Nanobody designs against 40S ribosomal protein S12

The target was 40S ribosomal protein S12 from Euplotidae: MADTEDVAALPKPEEKKQEKSILTELPKVIQKSQINDGLVHGLNEVVKALDRKEAQLCLLADDCAEDKYKVLVEAFCHQNNIPLIHVSERNKLGEWLGYFKRDEEGKIRKLRGVSSCALKEFGESTSALEYVLNYAKEEARHN

The starting nanobody, numbered sequentially like the target: DVQLQASGGGSVQAGGSLRLSCVASQNGLGSGISGWYRQVPGSQRERVALIYRDVTDYAGSVEGRFTISRDNAKNSIYLQMNNLKPEDSAVYYCRALLSGDYWGQGTQVTVSS

Structure prediction before any mutation:
Amino acid sequence: MADTEDVAALPKPEEKKQEKSILTELPKVIQKSQINDGLVHGLNEVVKALDRKEAQLCLLADDCAEDKYKVLVEAFCHQNNIPLIHVSERNKLGEWLGYFKRDEEGKIRKLRGVSSCALKEFGESTSALEYVLNYAKEEARHN
Amino acid sequence: DVQLQASGGGSVQAGGSLRLSCVASQNGLGSGISGWYRQVPGSQRERVALIYRDVTDYAGSVEGRFTISRDNAKNSIYLQMNNLKPEDSAVYYCRALLSGDYWGQGTQVTVSS
Repeated sequence: MADTEDVAALPKPEEKKQEKSILTELPKVIQKSQINDGLVHGLNEVVKALDRKEAQLCLLADDCAEDKYKVLVEAFCHQNNIPLIHVSERNKLGEWLGYFKRDEEGKIRKLRGVSSCALKEFGESTSALEYVLNYAKEEARHN
Repeated sequence: DVQLQASGGGSVQAGGSLRLSCVASQNGLGSGISGWYRQVPGSQRERVALIYRDVTDYAGSVEGRFTISRDNAKNSIYLQMNNLKPEDSAVYYCRALLSGDYWGQGTQVTVSS
């Protein structure tokens, strides 16, 4: 198979190199989920998906201002054994979801931050997905 | 297994109040998410109110009118419903999401104009 994931939309790996990190792999998983219509975003839609047991992975931004929704998302993930990954910034999630426009010079404009998203479908299993799910398991062990 | 028994439904005129109660057969409501949902025939159950520890959440259509509370000593959750409207008419179900997912049998609320 000659297909390779295009990582040009990744925020920025510090080095060009080889090491995987949550910052390089999570955007790939998000993109696959979006292509398969398997992703919802926004705190209300995320809580709905968790409440209905439709989510397989949840992402939550640390800088989300809605403290009660953060507590509810965390509680639902814990009670339903759904992997939860914290992302440092709403703007990072927004960028990964493609919630921006580019000007004629290619510079990102009008970036919209996203507080949370839930992945209901992953698409094909990939090494990125394996990395992300293992990362989420390690997060659960230390919380 | 936890069994939930809902009660307190009935008929009331618009503007009135009702208080729903839900009693769990075992301790443990404080360790999980509890709530009230409602269903009109032909529709999906919709979330009305949730409670987890000190956090509560309400559907926009009931915010300011309904209050959820929990009494751990009585293994119960409550829904105080004020200023009821005809569109609040539904079967109301309590739910406890603990180690398992448990539902009460429902109690009918009917609000006449």

All structures and binding outcomes here came from computation, and none was measured.

1. The first mutant, Leu97Gln, altered a CDR3 leucine that rested against the target's Phe76 and Gln79. Predicted affinity fell. The glutamine only grazed those residues, Asp51 and Asn80, and although the binder's Ile33 picked up Gln79, that apparently did not replace the lost packing. The start remained the working design.

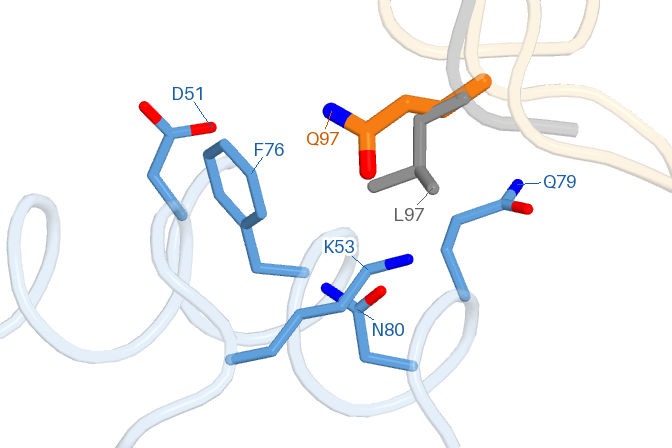
Leu97Gln near the target's Phe76, Gln79 and Asn80, with the old side chain gray, the new one orange and target residues blue. Dashes in these pictures mark polar contacts in a single prediction; the text counts only contacts that most of the models share.

2. Arg95Tyr replaced a CDR3 arginine that formed a salt bridge and a hydrogen bond with the target's Asp51, while sitting near the like-charged Lys53. The predicted effect was strongly negative, and the model could not place the nanobody reliably. A neutral tyrosine cannot form a salt bridge, which probably explained the loss.

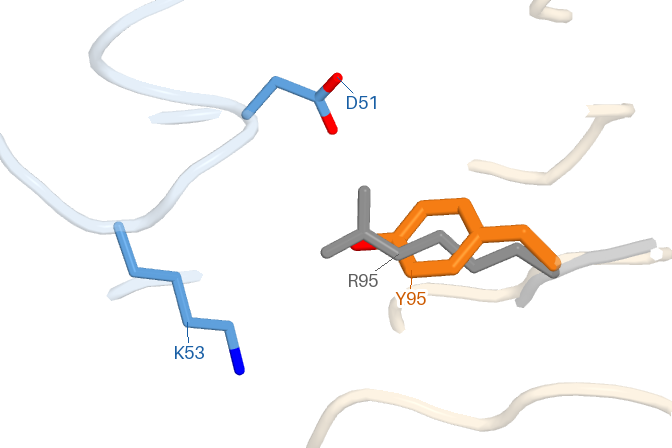
Arg95Tyr, laid onto the earlier pose, beside the target's Asp51 and Lys53.

3. Leu50Tyr and Thr56Arg came together in CDR2, where the leucine touched the target's Phe76 and the threonine brushed Lys68. By the model, this mutant was less likely to bind. Tyr50 kept Phe76, reached Val47 and hydrogen-bonded to Asp51, while Arg56 stayed peripheral. However, the binder's Gln44 lost its hydrogen bond to the target's Arg52, so the added bulk may have shifted the fit.

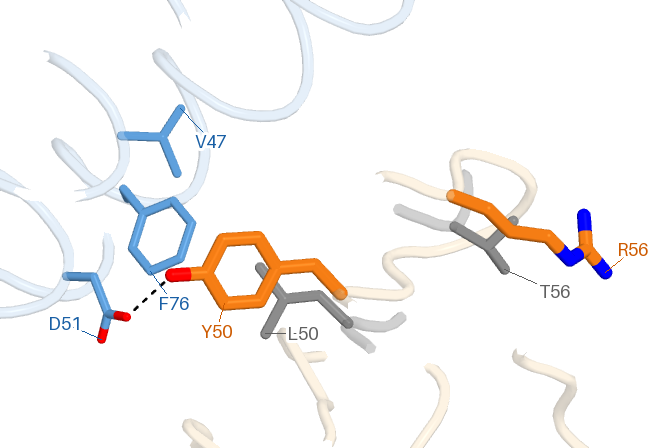
Leu50Tyr and Thr56Arg with the target's Val47, Asp51 and Phe76.

4. Val55Arg changed a CDR2 valine lying against the target's Lys68, Val71 and Leu72, and Asp101Gly removed CDR3's salt-bridge partner for Lys53. Predicted affinity fell sharply, with no dependable pose. Either change could have been responsible, since one brought positive charge toward a lysine and the other deleted an ion pair.

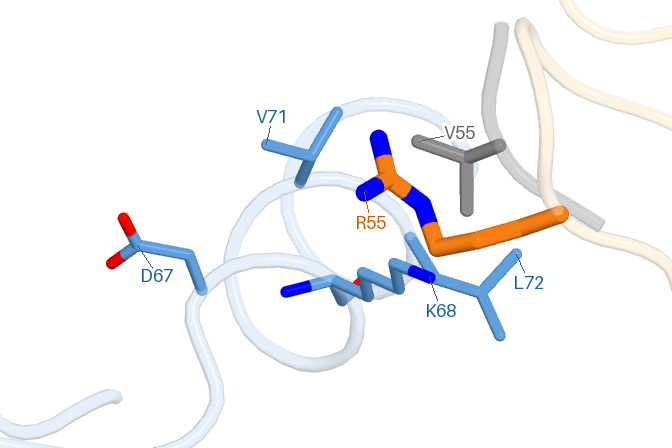
Val55Arg beside the target's Asp67, Lys68, Val71 and Leu72.

5. Tyr52Trp enlarged a CDR2 ring that sat on the target's Val71 and Ala75, while Val55Ala trimmed the neighbor touching Lys68, Val71 and Leu72. The mutant was far less likely to bind, by the model, and its placement was uncertain. Tryptophan may have crowded the helix, or alanine may have left a gap.

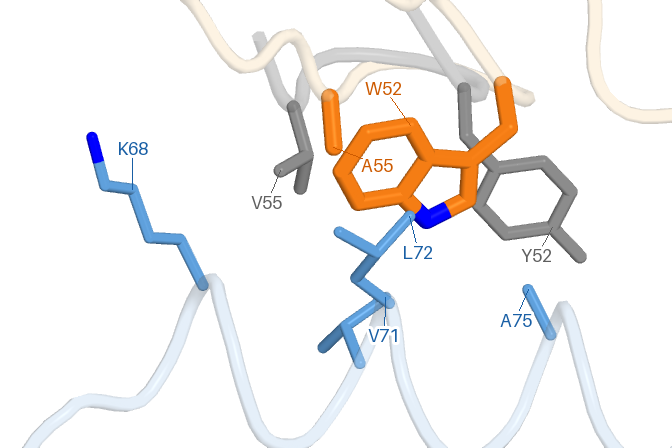
Tyr52Trp and Val55Ala facing the target's Lys68, Val71, Leu72 and Ala75.

6. Ile33Thr, at a CDR1 residue touching the target's Ala75 and Phe76, was paired with Asp101Gly, at the partner of Lys53. The predicted effect was heavily negative, and no convincing complex emerged. Hydrophobic contact and a salt bridge were both at stake, and this mutant could not separate them.

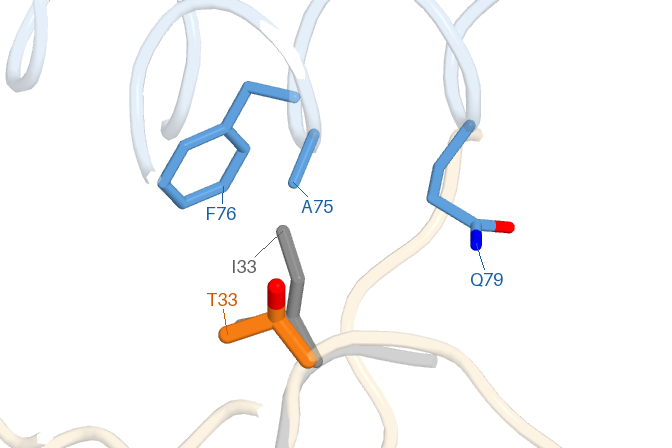
Ile33Thr, superimposed on the earlier pose, near the target's Ala75, Phe76 and Gln79.

7. Leu50Lys swapped the CDR2 leucine on the target's Phe76 for a charged residue. Predicted affinity dropped steeply, and the model settled on no clear arrangement. Burying a charge means stripping away its water, a cost that this greasy spot probably could not repay.

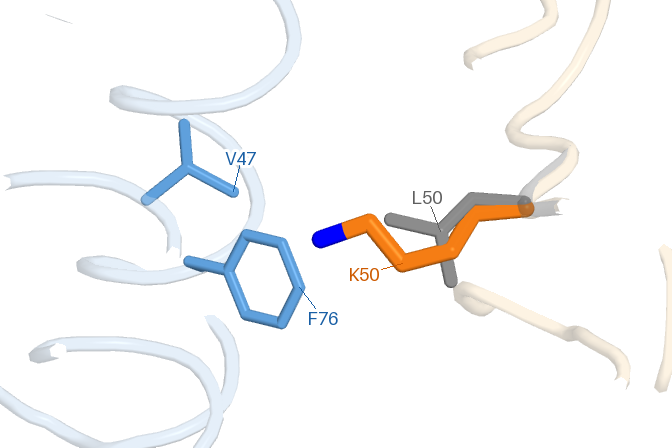
Leu50Lys, laid onto the earlier pose, with the target's Val47 and Phe76.

8. Asp57Phe replaced a CDR2 aspartate that formed a salt bridge with the target's Lys68, hydrogen-bonded to Tyr69 and touched Leu72. With it came Leu97Asn, at the residue against Phe76 and Gln79. Predicted affinity rose, and this became the working design. Phe57 nestled against the target's Leu43, Asn44, Val47 and Leu72, while Asn97 kept Gln79. The binder's Val55 let go of Leu72, but Ile33 gained it, along with packing and a backbone hydrogen bond to Gln79. Covering a hydrophobic patch plausibly outweighed the lost polar bonds, though neither change was tested alone.

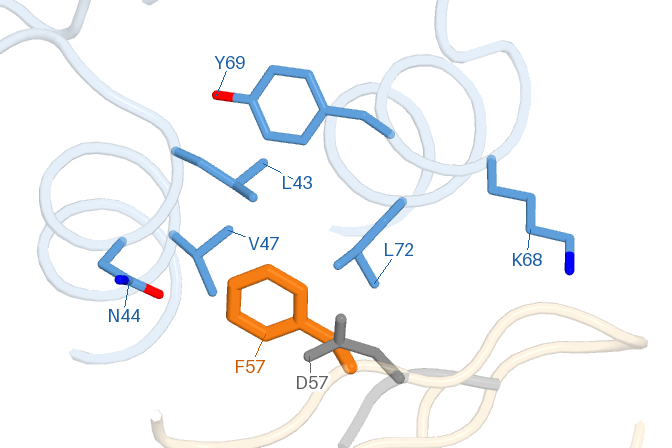
Asp57Phe among the target's Leu43, Asn44, Val47, Lys68, Tyr69 and Leu72.

9. Tyr52Trp, at the ring on the target's Val71 and Ala75, was combined with Phe57Leu, at the ring spanning Leu43, Asn44, Val47 and Leu72. The model made binding much less likely and offered no trustworthy pose. Leucine may have underfilled the patch, but tryptophan was also suspect, having now appeared in two poorly rated mutants.

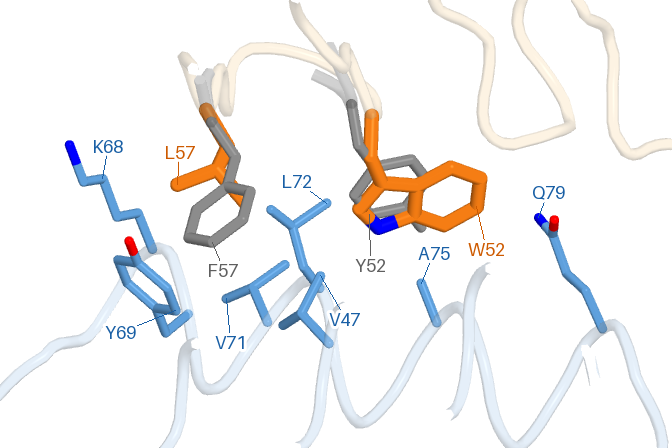
Phe57Leu and Tyr52Trp near the target's Val47, Val71, Leu72 and Ala75.

10. Asp101Thr, alone, changed the CDR3 aspartate paired with the target's Lys53. Predicted affinity fell a long way, leaving the docking unresolved. Threonine is polar but uncharged, so the negative charge seemed to matter, in keeping with both mutants that had glycine here.

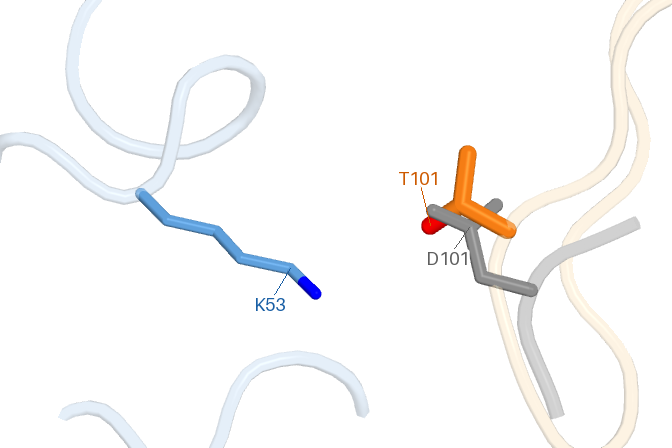
Asp101Thr next to the target's Lys53.

11. Gly30Phe altered a CDR1 position with no lasting target contact, and Val55Ile lengthened the CDR2 residue on the target's Lys68 and Val71. The predicted effect was positive, and both changes entered the working design. Phe30 made no stable contact either, Ile55 kept the same partners, and the binder's Asn97 traded packing on Gln79 for a backbone hydrogen bond. The contacts did not clearly explain the gain, though isoleucine may have fitted more snugly.

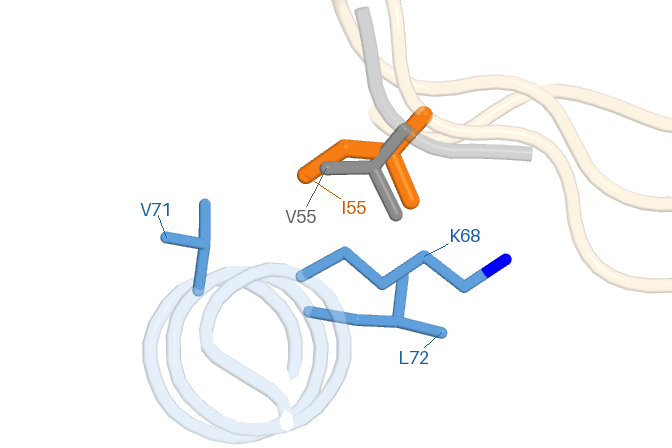
Val55Ile beside the target's Lys68, Val71 and Leu72.

12. Asp54Ser changed a CDR2 residue without a regular partner, while Asn97Gln extended the CDR3 residue hydrogen-bonded to the target's Gln79 and Asn80. Predicted affinity fell substantially. Ser54 stayed unengaged, and Gln97 only skimmed the surface, as in the first mutant. Its extra carbon may have spoiled the bonding geometry, although an indirect effect of Ser54 remained possible.

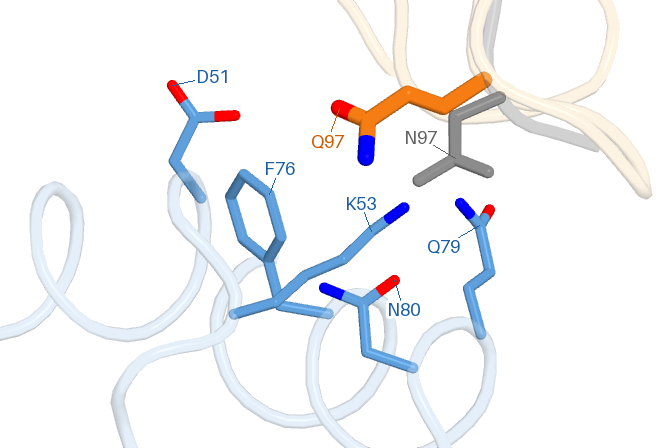
Asn97Gln near the target's Asp51, Phe76, Gln79 and Asn80.

13. Ile33Leu reshaped the CDR1 residue that touched the target's Leu72, Ala75, Phe76 and Gln79, with a backbone hydrogen bond to the last. Tyr58Glu replaced a CDR2 residue grazing the target's Asn44. Binding became far less likely, by the model. Leu33 lost Leu72 and the hydrogen bond, and Glu58 found no partner. The binder's Thr56 and Phe57 gained Lys68, but Phe57 left the target's Leu43 and Asn44, and the binder's Arg47 left Val47. Either change might have rocked the nanobody off that helix.

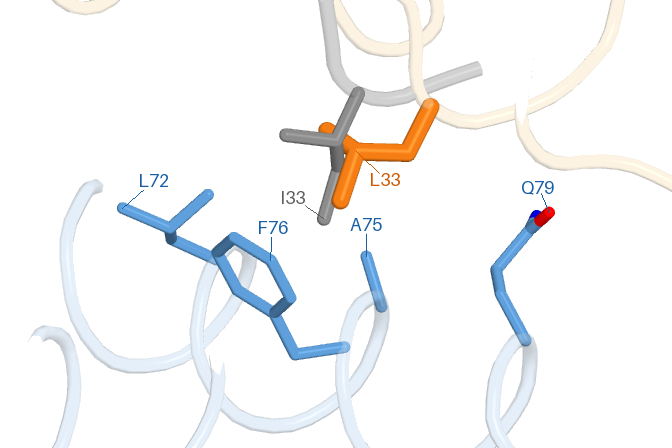
Ile33Leu against the target's Leu72, Ala75, Phe76 and Gln79.

14. Ile33Thr was next tried alone, at the same CDR1 contact with the target's Leu72, Ala75, Phe76 and Gln79. The predicted effect was severely negative, with no credible pose. Threonine branches like isoleucine but is smaller and carries a hydroxyl, so it probably covered this largely nonpolar surface poorly.

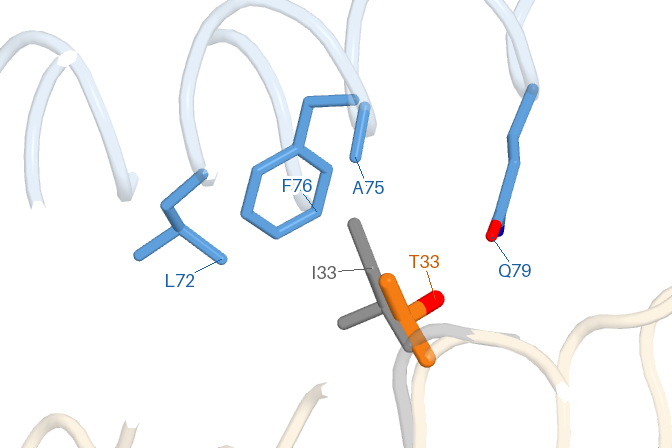
Ile33Thr, overlaid on the earlier pose, with the target's Leu72, Ala75, Phe76 and Gln79.

15. Arg95Lys exchanged the CDR3 residue that paired with the target's Asp51 and lay close to Lys53. Predicted affinity rose, making this the working design. Lys95 kept the salt bridge without the close approach to Lys53, so reduced repulsion was a likely reason. Meanwhile, the binder's Asn97 gave up its hydrogen bonds and packed against Gln79 again.

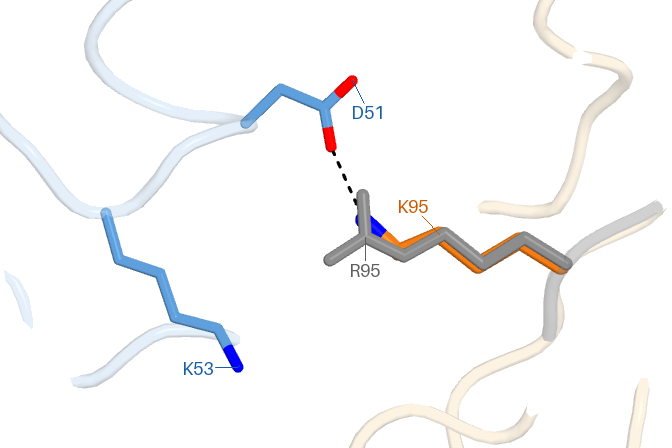
Arg95Lys with the target's Asp51 and Lys53.

16. Ile33Phe put a ring at the CDR1 contact with the target's Leu72, Ala75, Phe76 and Gln79, and Arg53Val changed a CDR2 residue that lightly touched Val71. Predicted affinity fell steeply. The nanobody docked differently, with Phe33 on the target's Gln56, Phe122, Leu129 and Leu133, and Val53 on Glu130. The ring may have been too bulky for the original site, though the valine could have contributed.

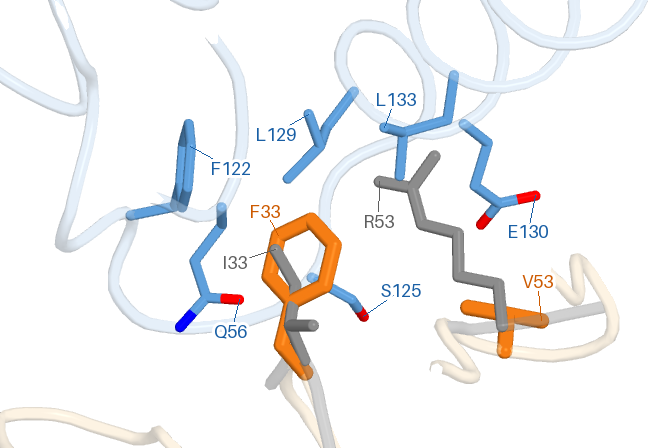
Ile33Phe and Arg53Val, with the old binder laid onto the new pose, near the target's Gln56, Phe122, Leu129, Glu130 and Leu133.

17. Ile33Met changed that same CDR1 contact, and Asn97Leu restored the original CDR3 residue where asparagine leaned on the target's Gln79. The model rated binding much less likely. Met33 kept the backbone hydrogen bond but stopped packing on Gln79, while Leu97 touched Phe76, Gln79 and Asn80. The binder's Thr56 gained a backbone hydrogen bond to Lys68, but Phe57 lost the target's Leu43 and Val47, perhaps the costlier shift.

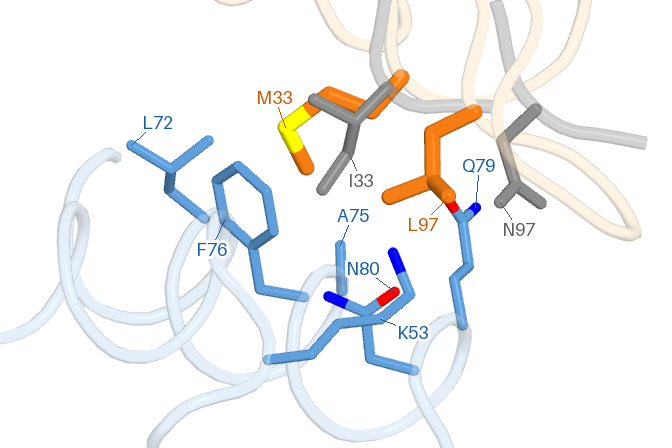
Ile33Met and Asn97Leu near the target's Leu72, Ala75, Phe76, Gln79 and Asn80.

18. Phe57Met replaced the CDR2 ring on the target's Leu43, Val47 and Leu72, and Lys95Tyr replaced CDR3's partner for Asp51. The predicted effect was strongly negative, and the pose was indeterminate. Tyrosine at position 95 had already fared badly alone, so the missing salt bridge may have been enough, whatever methionine did.

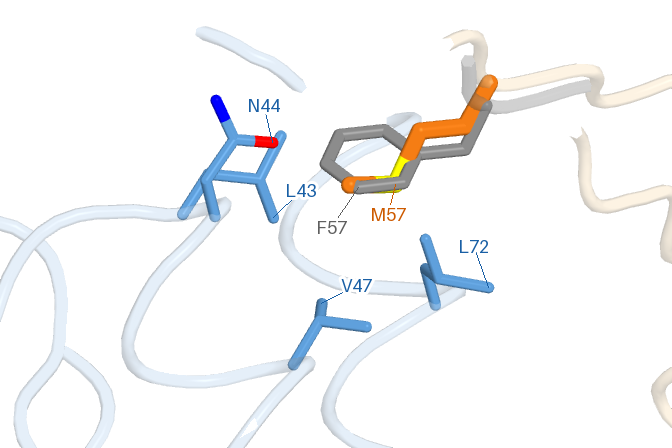
Phe57Met among the target's Leu43, Asn44, Val47 and Leu72.

The best design was mutant 15, carrying Gly30Phe, Val55Ile, Asp57Phe, Arg95Lys and Leu97Asn. Its predicted affinity was far above the start's, and its interface was modelled with confidence.

Its sequence: DVQLQASGGGSVQAGGSLRLSCVASQNGLFSGISGWYRQVPGSQRERVALIYRDITFYAGSVEGRFTISRDNAKNSIYLQMNNLKPEDSAVYYCKANLSGDYWGQGTQVTVSS

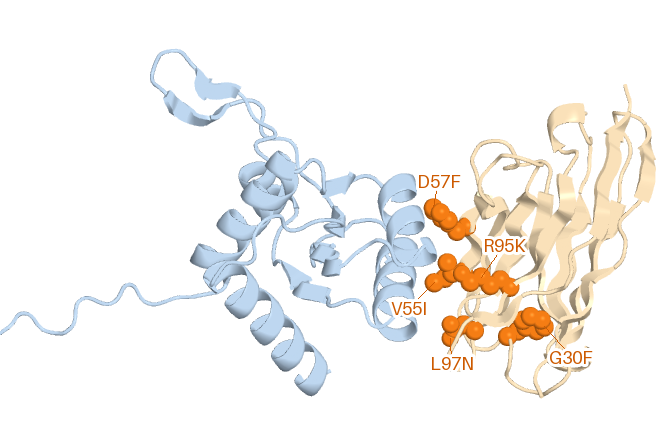
The final complex, with the target pale blue, the binder pale orange and side chains that differ from the start as orange spheres.

The predictions favored closely fitted nonpolar cover for the target's helices. That meant the binder's Ile33 on Leu72, Ala75, Phe76 and Gln79, Leu50 on Phe76, Tyr52 on Val71 and Ala75, Ile55 on Lys68 and Val71, and Phe57 on Leu43, Val47 and Leu72. A compact Asn97 sat beside the target's Gln79.

At the charged edge, they favored a positive residue at binder position 95 for Asp51, lysine over arginine, and aspartate at 101 for Lys53. The unchanged framework added hydrogen bonds, from Tyr37 to the target's Asp51, Gln44 and Arg45 to its Arg52, and Arg47 to its Asn44.

The predictions disfavored neutralizing either salt bridge, or giving the binder lysine at 50, threonine at 33 or glutamine at 97. Other replacements for Ile33, Tyr52 and Phe57 also fared badly, though only alongside second changes, so those warnings were less certain.